# Reading a nanobody interface with TPSD3_11435

The target is the UPF0102 protein TPSD3_11435 from Gammaproteobacteria, possibly just one domain of it.

Target sequence: MPSSASQQQLGRWAEDTARRHLCAQGLTWLCSNYRCRFGEIDLIMQQGEVIVLVEVRYRKNTHYGGAAVSIDARKQQRLLHTASHYLQHHPELADCTCRFDAVLLEGDLHSPQLDWVIDAFQAS

The binder is a 125-residue nanobody, numbered sequentially along its chain rather than by an antibody scheme.

Starting sequence: QVQLVESGGGSVQAGGSLRLSCAASGSISSIRLVGWFRQAPGKEREGVAALRTRRGIPYYANSVKGRFTVSLDNAKNTVYLQMNSLKPEDTALYYCAAALRPFSIWSSALIYDYWGQGTQVTVSA

Folding the sequences together gives this model.
Amino acid sequence: MPSSASQQQLGRWAEDTARRHLCAQGLTWLCSNYRCRFGEIDLIMQQGEVIVLVEVRYRKNTHYGGAAVSIDARKQQRLLHTASHYLQHHPELADCTCRFDAVLLEGDLHSPQLDWVIDAFQAS
Amino acid sequence: QVQLVESGGGSVQAGGSLRLSCAASGSISSIRLVGWFRQAPGKEREGVAALRTRRGIPYYANSVKGRFTVSLDNAKNTVYLQMNSLKPEDTALYYCAAALRPFSIWSSALIYDYWGQGTQVTVSA
């Protein structure tokens, strides 16, 4: 990893790191960086009959812990609308349960701490 | 496109029972989740129960487990909330709501696309 990576490079690294971790845990990757008029979703994954919508965050410094997994009501609404837009184009997934997870990456880029928060809306 | 009409509210004494109905009409084939919410005076609206319409899986708030039962009559396109062992703290305006997507956060009002006007339930001591 370069010692002075750009914010765009860090964002792509964080999303790729999260994707690889979730795949190693048995999830199937469907889509990255889904965008529509309502917002964006960093990763869309599938675990059996569950569609897992993932917010990815990277924090180099751990002084601001806890708040990274909290998703306020306005953000929740945008994520729900964006997810519904994706699913409109994927009717084969209509009966799947939809879940929002978060992945927080902290610390060193070569050995980051990874916290996978399952069902993050309910955890907040 | 979807219309929901609640009925069955009323007044009962503590320990009594009521059955609420939520009749759905319009473009109802797309509904995947029906939820029941309630709002007491001076309190925030809260999720009470929900039913996955295709799979028949029910969900309940802890405050009503064992006392309330949600069910569906497909022939009548009606979801019922059977409320037994009613308590004064169950007094509220009850709403049904329908969602096109079965998000895991069933008790969040944000996931529901269509709402009824509500039916009053009053439980006296």

The site on the target combines a helical face around L80 and L87, a strand spanning T97 to F100, and loops bearing E49, D95 and F121. Every structure and outcome here is a computed prediction, untested by experiment. Each mutant is built on and compared with the current lead, initially the starting design.

## The acidic loops and the helical face

Where does R32N fall in predicted binding: stronger, weaker or no change? Weaker. Binder R32, in CDR1, forms a salt bridge with target D95. Asparagine is shorter and neutral, so it cannot supply that charge pairing, which may explain the loss. The mutant has no reliable modelled pose.

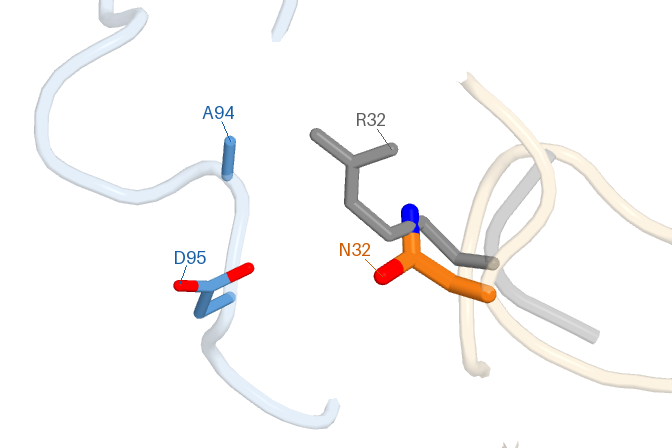
R32N near target A94 and D95, with the old side chain gray, the new one orange and target residues blue. In every panel, a dashed line is a polar contact in that particular model; the text follows the consensus of the predictions, so the two can differ.

Is predicted binding gained or reduced with I111V? Neither; it is about the same. Valine at this CDR3 position rests against target L80 just as isoleucine does, so one carbon seems dispensable. Binder R55 loses a hydrogen bond to the target's D95 backbone, and the lead keeps I111.

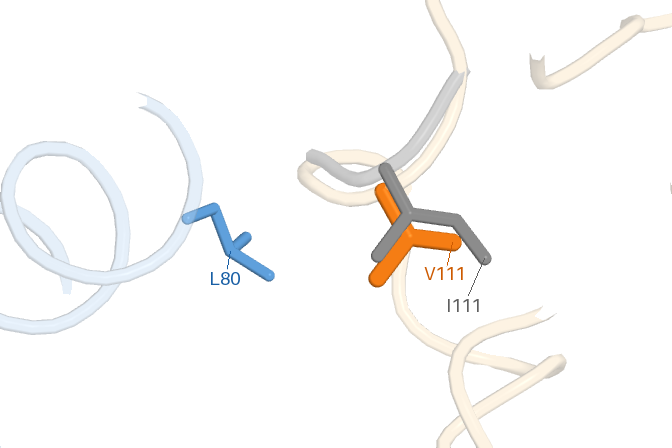
I111V beside target L80.

Should binding be tighter or looser after F103L? Far looser, by prediction. Binder F103, in CDR3, sits among target L80, A83, C98 and F100, bridging helix and strand. The mutant cannot be placed with confidence. Leucine is also hydrophobic, so the ring's size and flat shape probably matter.

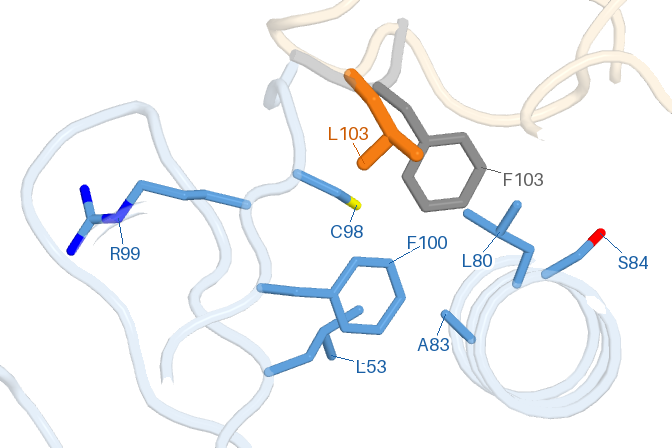
F103L among target L80, A83, C98 and F100.

Does R101L make a stronger, weaker or unchanged binder in the model? A weaker one. Binder R101, in CDR3, lies against target L87. Leucine might seem a natural partner for that residue, but no dependable pose emerges, suggesting that hydrophobicity alone is insufficient.

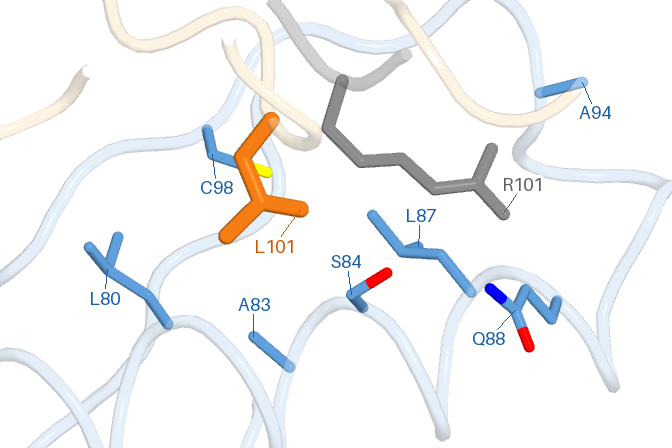
R101L near target S84, L87, Q88 and A94.

Is computed binding gained or reduced with R101S? Greatly reduced. Serine is probably too short to cover target L87 as arginine does, though the mutant's placement is too uncertain to confirm this.

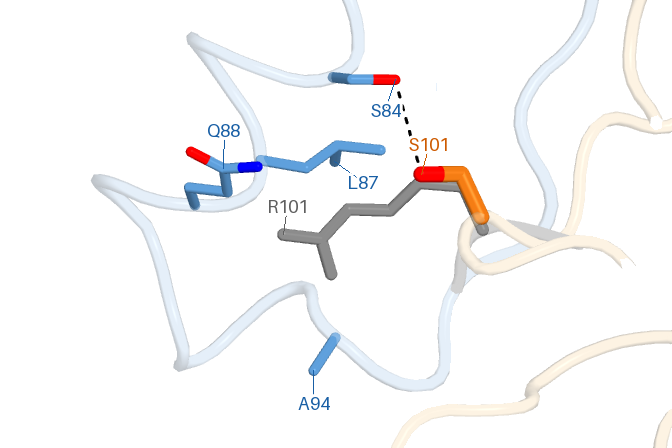
R101S near target S84, L87, Q88 and A94.

Is R55E predicted to bind more tightly or more loosely? More loosely. Binder R55, in CDR2, makes a salt bridge with target E49 and a hydrogen bond to the D95 backbone. Glutamate would bring negative charge to two acidic residues, so repulsion is plausible, although the pose is unresolved.

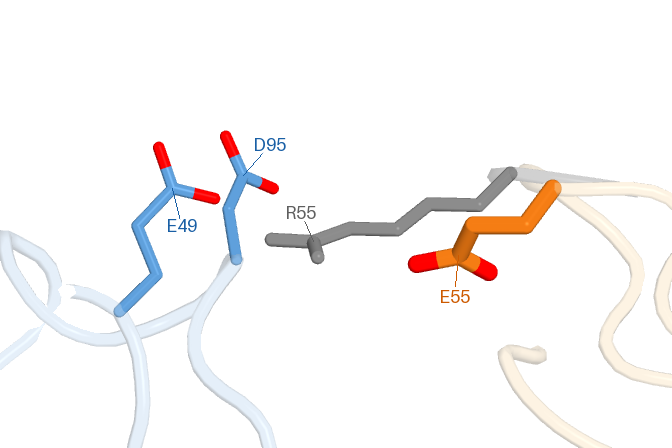
R55E near target E49 and D95.

How would you classify R52K: stronger, weaker or unchanged? Weaker, in the prediction. Binder R52, in CDR2, hydrogen-bonds to target T97 and the D95 backbone, while lysine keeps only the T97 bond. Binder R55 also loses its bond to that backbone, and a new salt bridge from binder R54 to D95 apparently does not compensate.

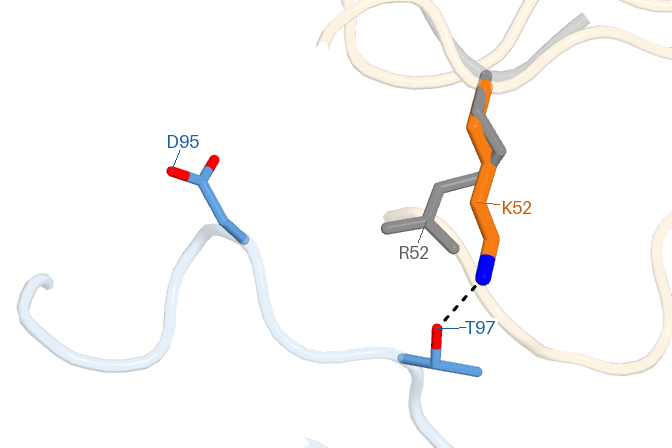
R52K beside target D95 and T97.

Does I111M gain or lose predicted binding? It loses a great deal. The binder's isoleucine touches target L80, but the methionine mutant has no trustworthy pose. Since valine is tolerated, this position may suit a compact, branched side chain better than a long, flexible one.

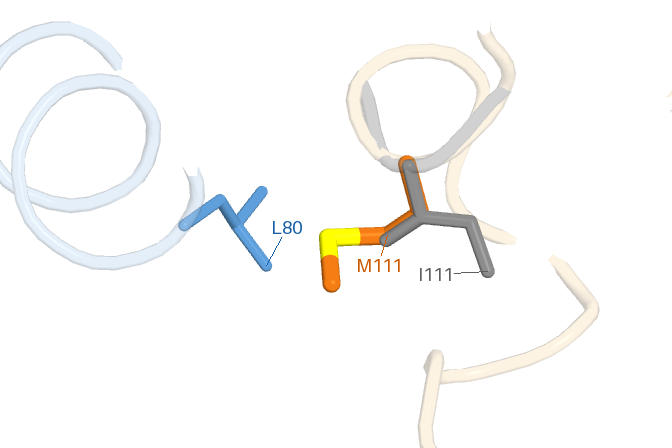
I111M near target L80, with the mutant laid onto the earlier design's pose.

Tighter or looser modelled binding after R55H? Looser. Histidine is shorter than arginine and mostly uncharged at neutral pH, making it a poor replacement in the salt bridge with target E49. That remains an inference, because the mutant's position is uncertain.

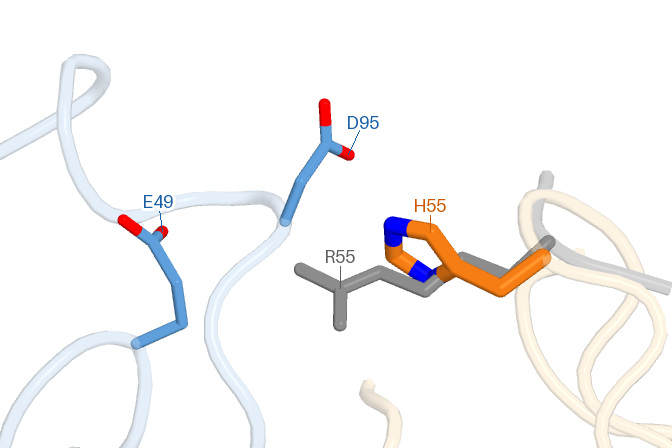
R55H near target E49 and D95.

Which prediction fits R54Q: stronger, weaker or no change? Weaker. Binder R54, in CDR2, only grazes target D95, and the mutant yields no convincing pose. So faint a contact does not explain the result, though positive charge may help near the acidic loop.

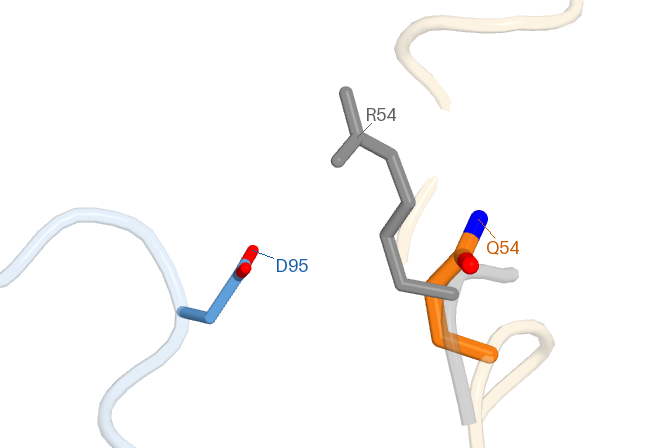
R54Q near target D95.

Is predicted binding gained or reduced with R101Y? Gained, by a wide margin. Where arginine meets target L87, tyrosine lies against S84, L87 and A94, and this broader coverage probably contributes. Binder R32 also trades its salt bridge for packing against target A94 and D95. This mutant becomes the current lead.

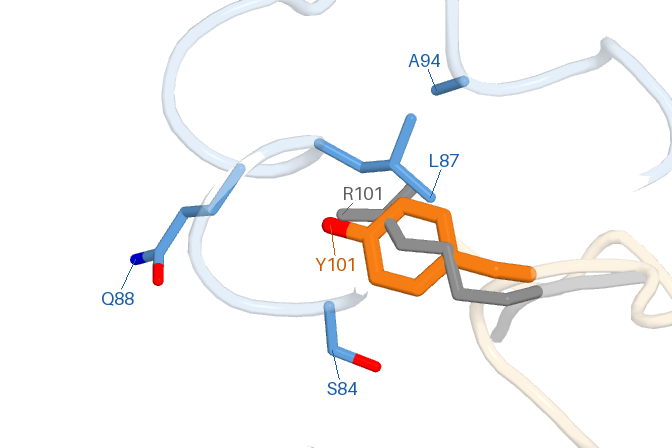
R101Y beside target S84, L87, Q88 and A94.

## The strand and the surrounding rim

Should S104N tighten or loosen binding? Loosen it, the model predicts. Binder S104, in CDR3, pairs backbone to backbone with target C98, touches R99 and hydrogen-bonds to D119. Asparagine keeps these contacts but loses an additional hydrogen bond to the C98 backbone. The small hydroxyl may fit the strand better, and new salt bridges from binder R32 and R54 to target D95 do not rescue the mutant.

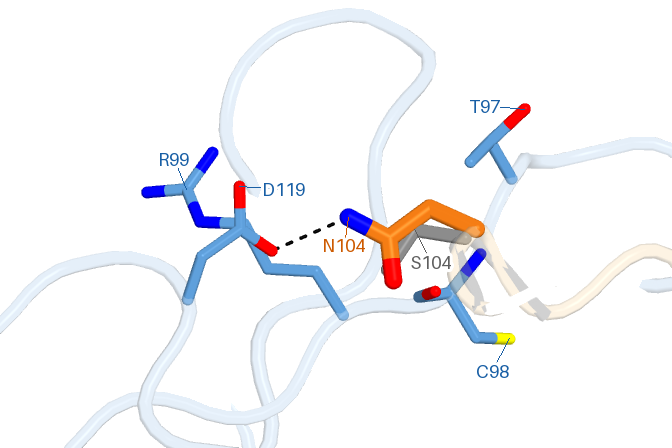
S104N beside target T97, C98, R99 and D119.

Is R55K expected to bind more strongly, more weakly or about equally? About equally. In the current lead, binder R55 forms salt bridges with target E49 and D95, and lysine retains only the one with E49. Together with the glutamate and histidine results, this suggests that a positive charge reaching E49 is what counts. R55 stays.

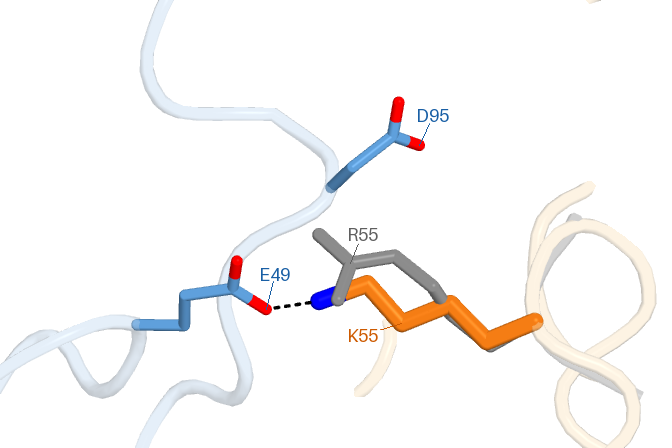
R55K near target E49 and D95.

Is computed binding gained or reduced with S108N? Gained. Binder S108, in CDR3, has no consistent contact with the target, whereas asparagine just reaches target Q76. Two amides can make suitable polar partners, but this light touch hardly explains the gain. The current lead now carries R101Y+S108N.

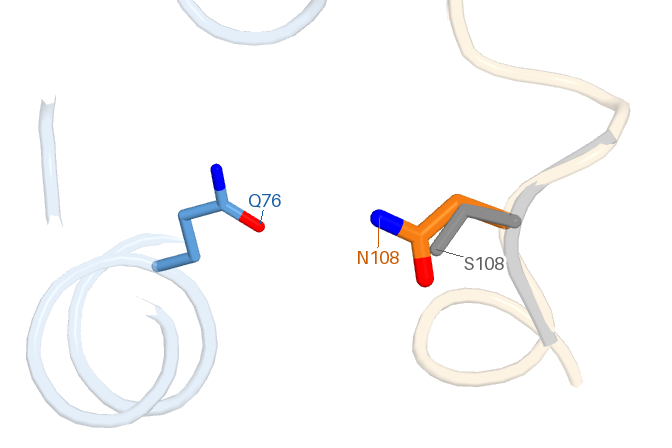
S108N near target Q76.

Tighter or looser predicted binding after Y101F? Much looser. Phenylalanine still meets target S84 and L87 but touches Q88 in place of A94. Binder R32 loses its packing on target A94 and D95, and binder R52 loses a salt bridge to D95, while binder P102 gains a backbone hydrogen bond to target T97. Tyrosine's hydroxyl may help position the ring, although no hydrogen bond from it is evident. Y101 stays.

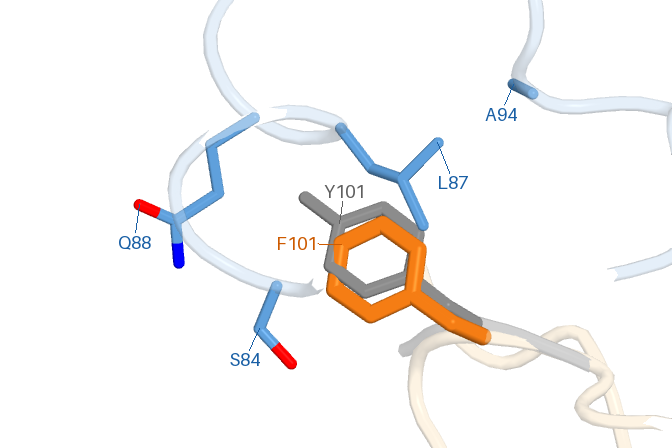
Y101F beside target S84, L87, Q88 and A94.

Where does R52N belong: stronger, weaker or no change? Essentially no predicted change. Asparagine keeps the hydrogen bond to the target's D95 backbone but gives up the D95 salt bridge and the T97 bond. Binder R32 and R54 gain salt bridges to D95, as binder R55 and P102 lose contacts there. Lysine lacks the backbone bond and fares worse, so that bond may matter more than charge. R52 stays.

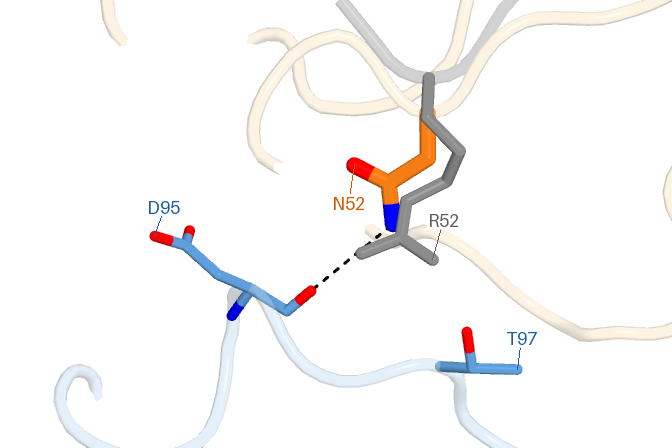
R52N near target D95 and T97.

Does R54G gain or lose modelled binding? It loses. Binder R54 now rests on target D95, and glycine makes no lasting contact. Binder R52 and R55 lose their salt bridges to D95, and R55 its backbone bond, although R32 gains a salt bridge. As glutamine also fares worse, this arginine may support the whole charged cluster.

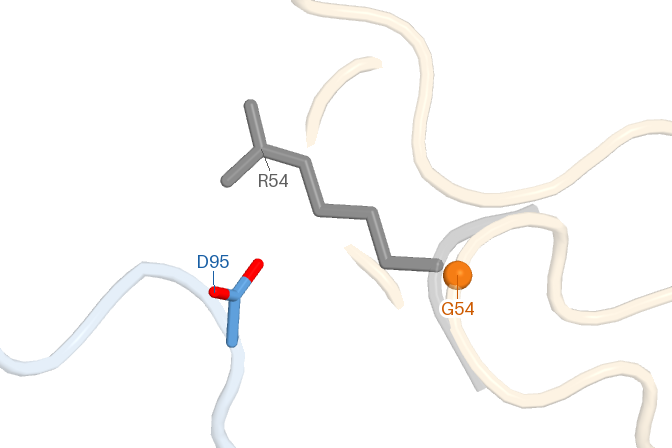
R54G near target D95.

Is binding expected to be tighter or looser after I105P? Tighter. At this CDR3 position, isoleucine touches target F121 and Q122, and proline only F121. However, binder F103 now also reaches target L87, and binder L110 meets target A73 and Q76. Proline restricts the backbone and may hold the loop in a shape that suits the helix. I105P joins the current lead.

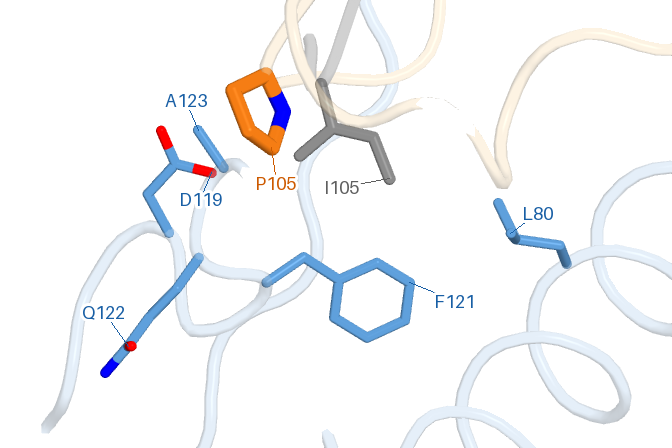
I105P near target L80, D119, F121 and Q122.

## The assembled interface

The best design is R101Y+I105P+S108N, with far stronger predicted binding than the start and a confidently modelled interface. In it, binder N108 hydrogen-bonds to target Q76.

Final sequence: QVQLVESGGGSVQAGGSLRLSCAASGSISSIRLVGWFRQAPGKEREGVAALRTRRGIPYYANSVKGRFTVSLDNAKNTVYLQMNSLKPEDTALYYCAAALYPFSPWSNALIYDYWGQGTQVTVSA

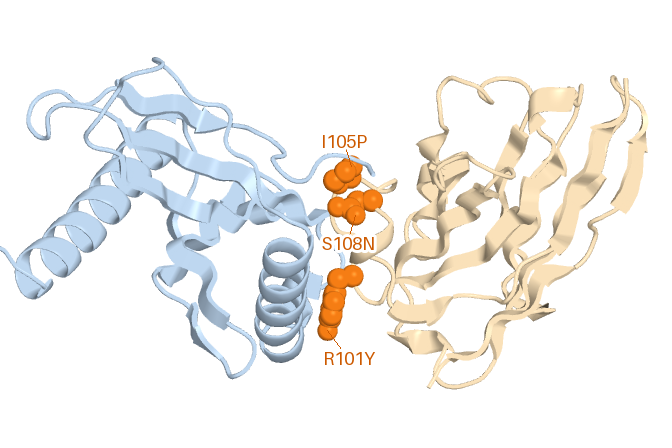
The whole final complex, with the target pale blue, the binder pale orange and the side chains that differ from the start as orange spheres.

What does this target want from a binder? On the helical face, the predictions favor phenylalanine at binder position 103, between helix and strand, and tyrosine at 101, across target S84, L87 and A94. A compact, branched residue at binder 111, isoleucine or valine, suits target L80.

Along the strand, they favor backbone pairing of binder P102 and S104 with target C98, with serine preferred to asparagine at 104. Proline at binder 105 suits the surface by target F121, and asparagine at 108 suits Q76.

Around the target's acidic E49 and D95, they favor arginines at binder 32 and 54, arginine or lysine at 55, and arginine or asparagine at 52, where either bonds to the D95 backbone.

The predictions argue against removing positive charge at binder 32, 54 or 55, and against lysine at 52. They also disfavor leucine at 103, methionine at 111, and leucine, serine or even phenylalanine in place of tyrosine at 101.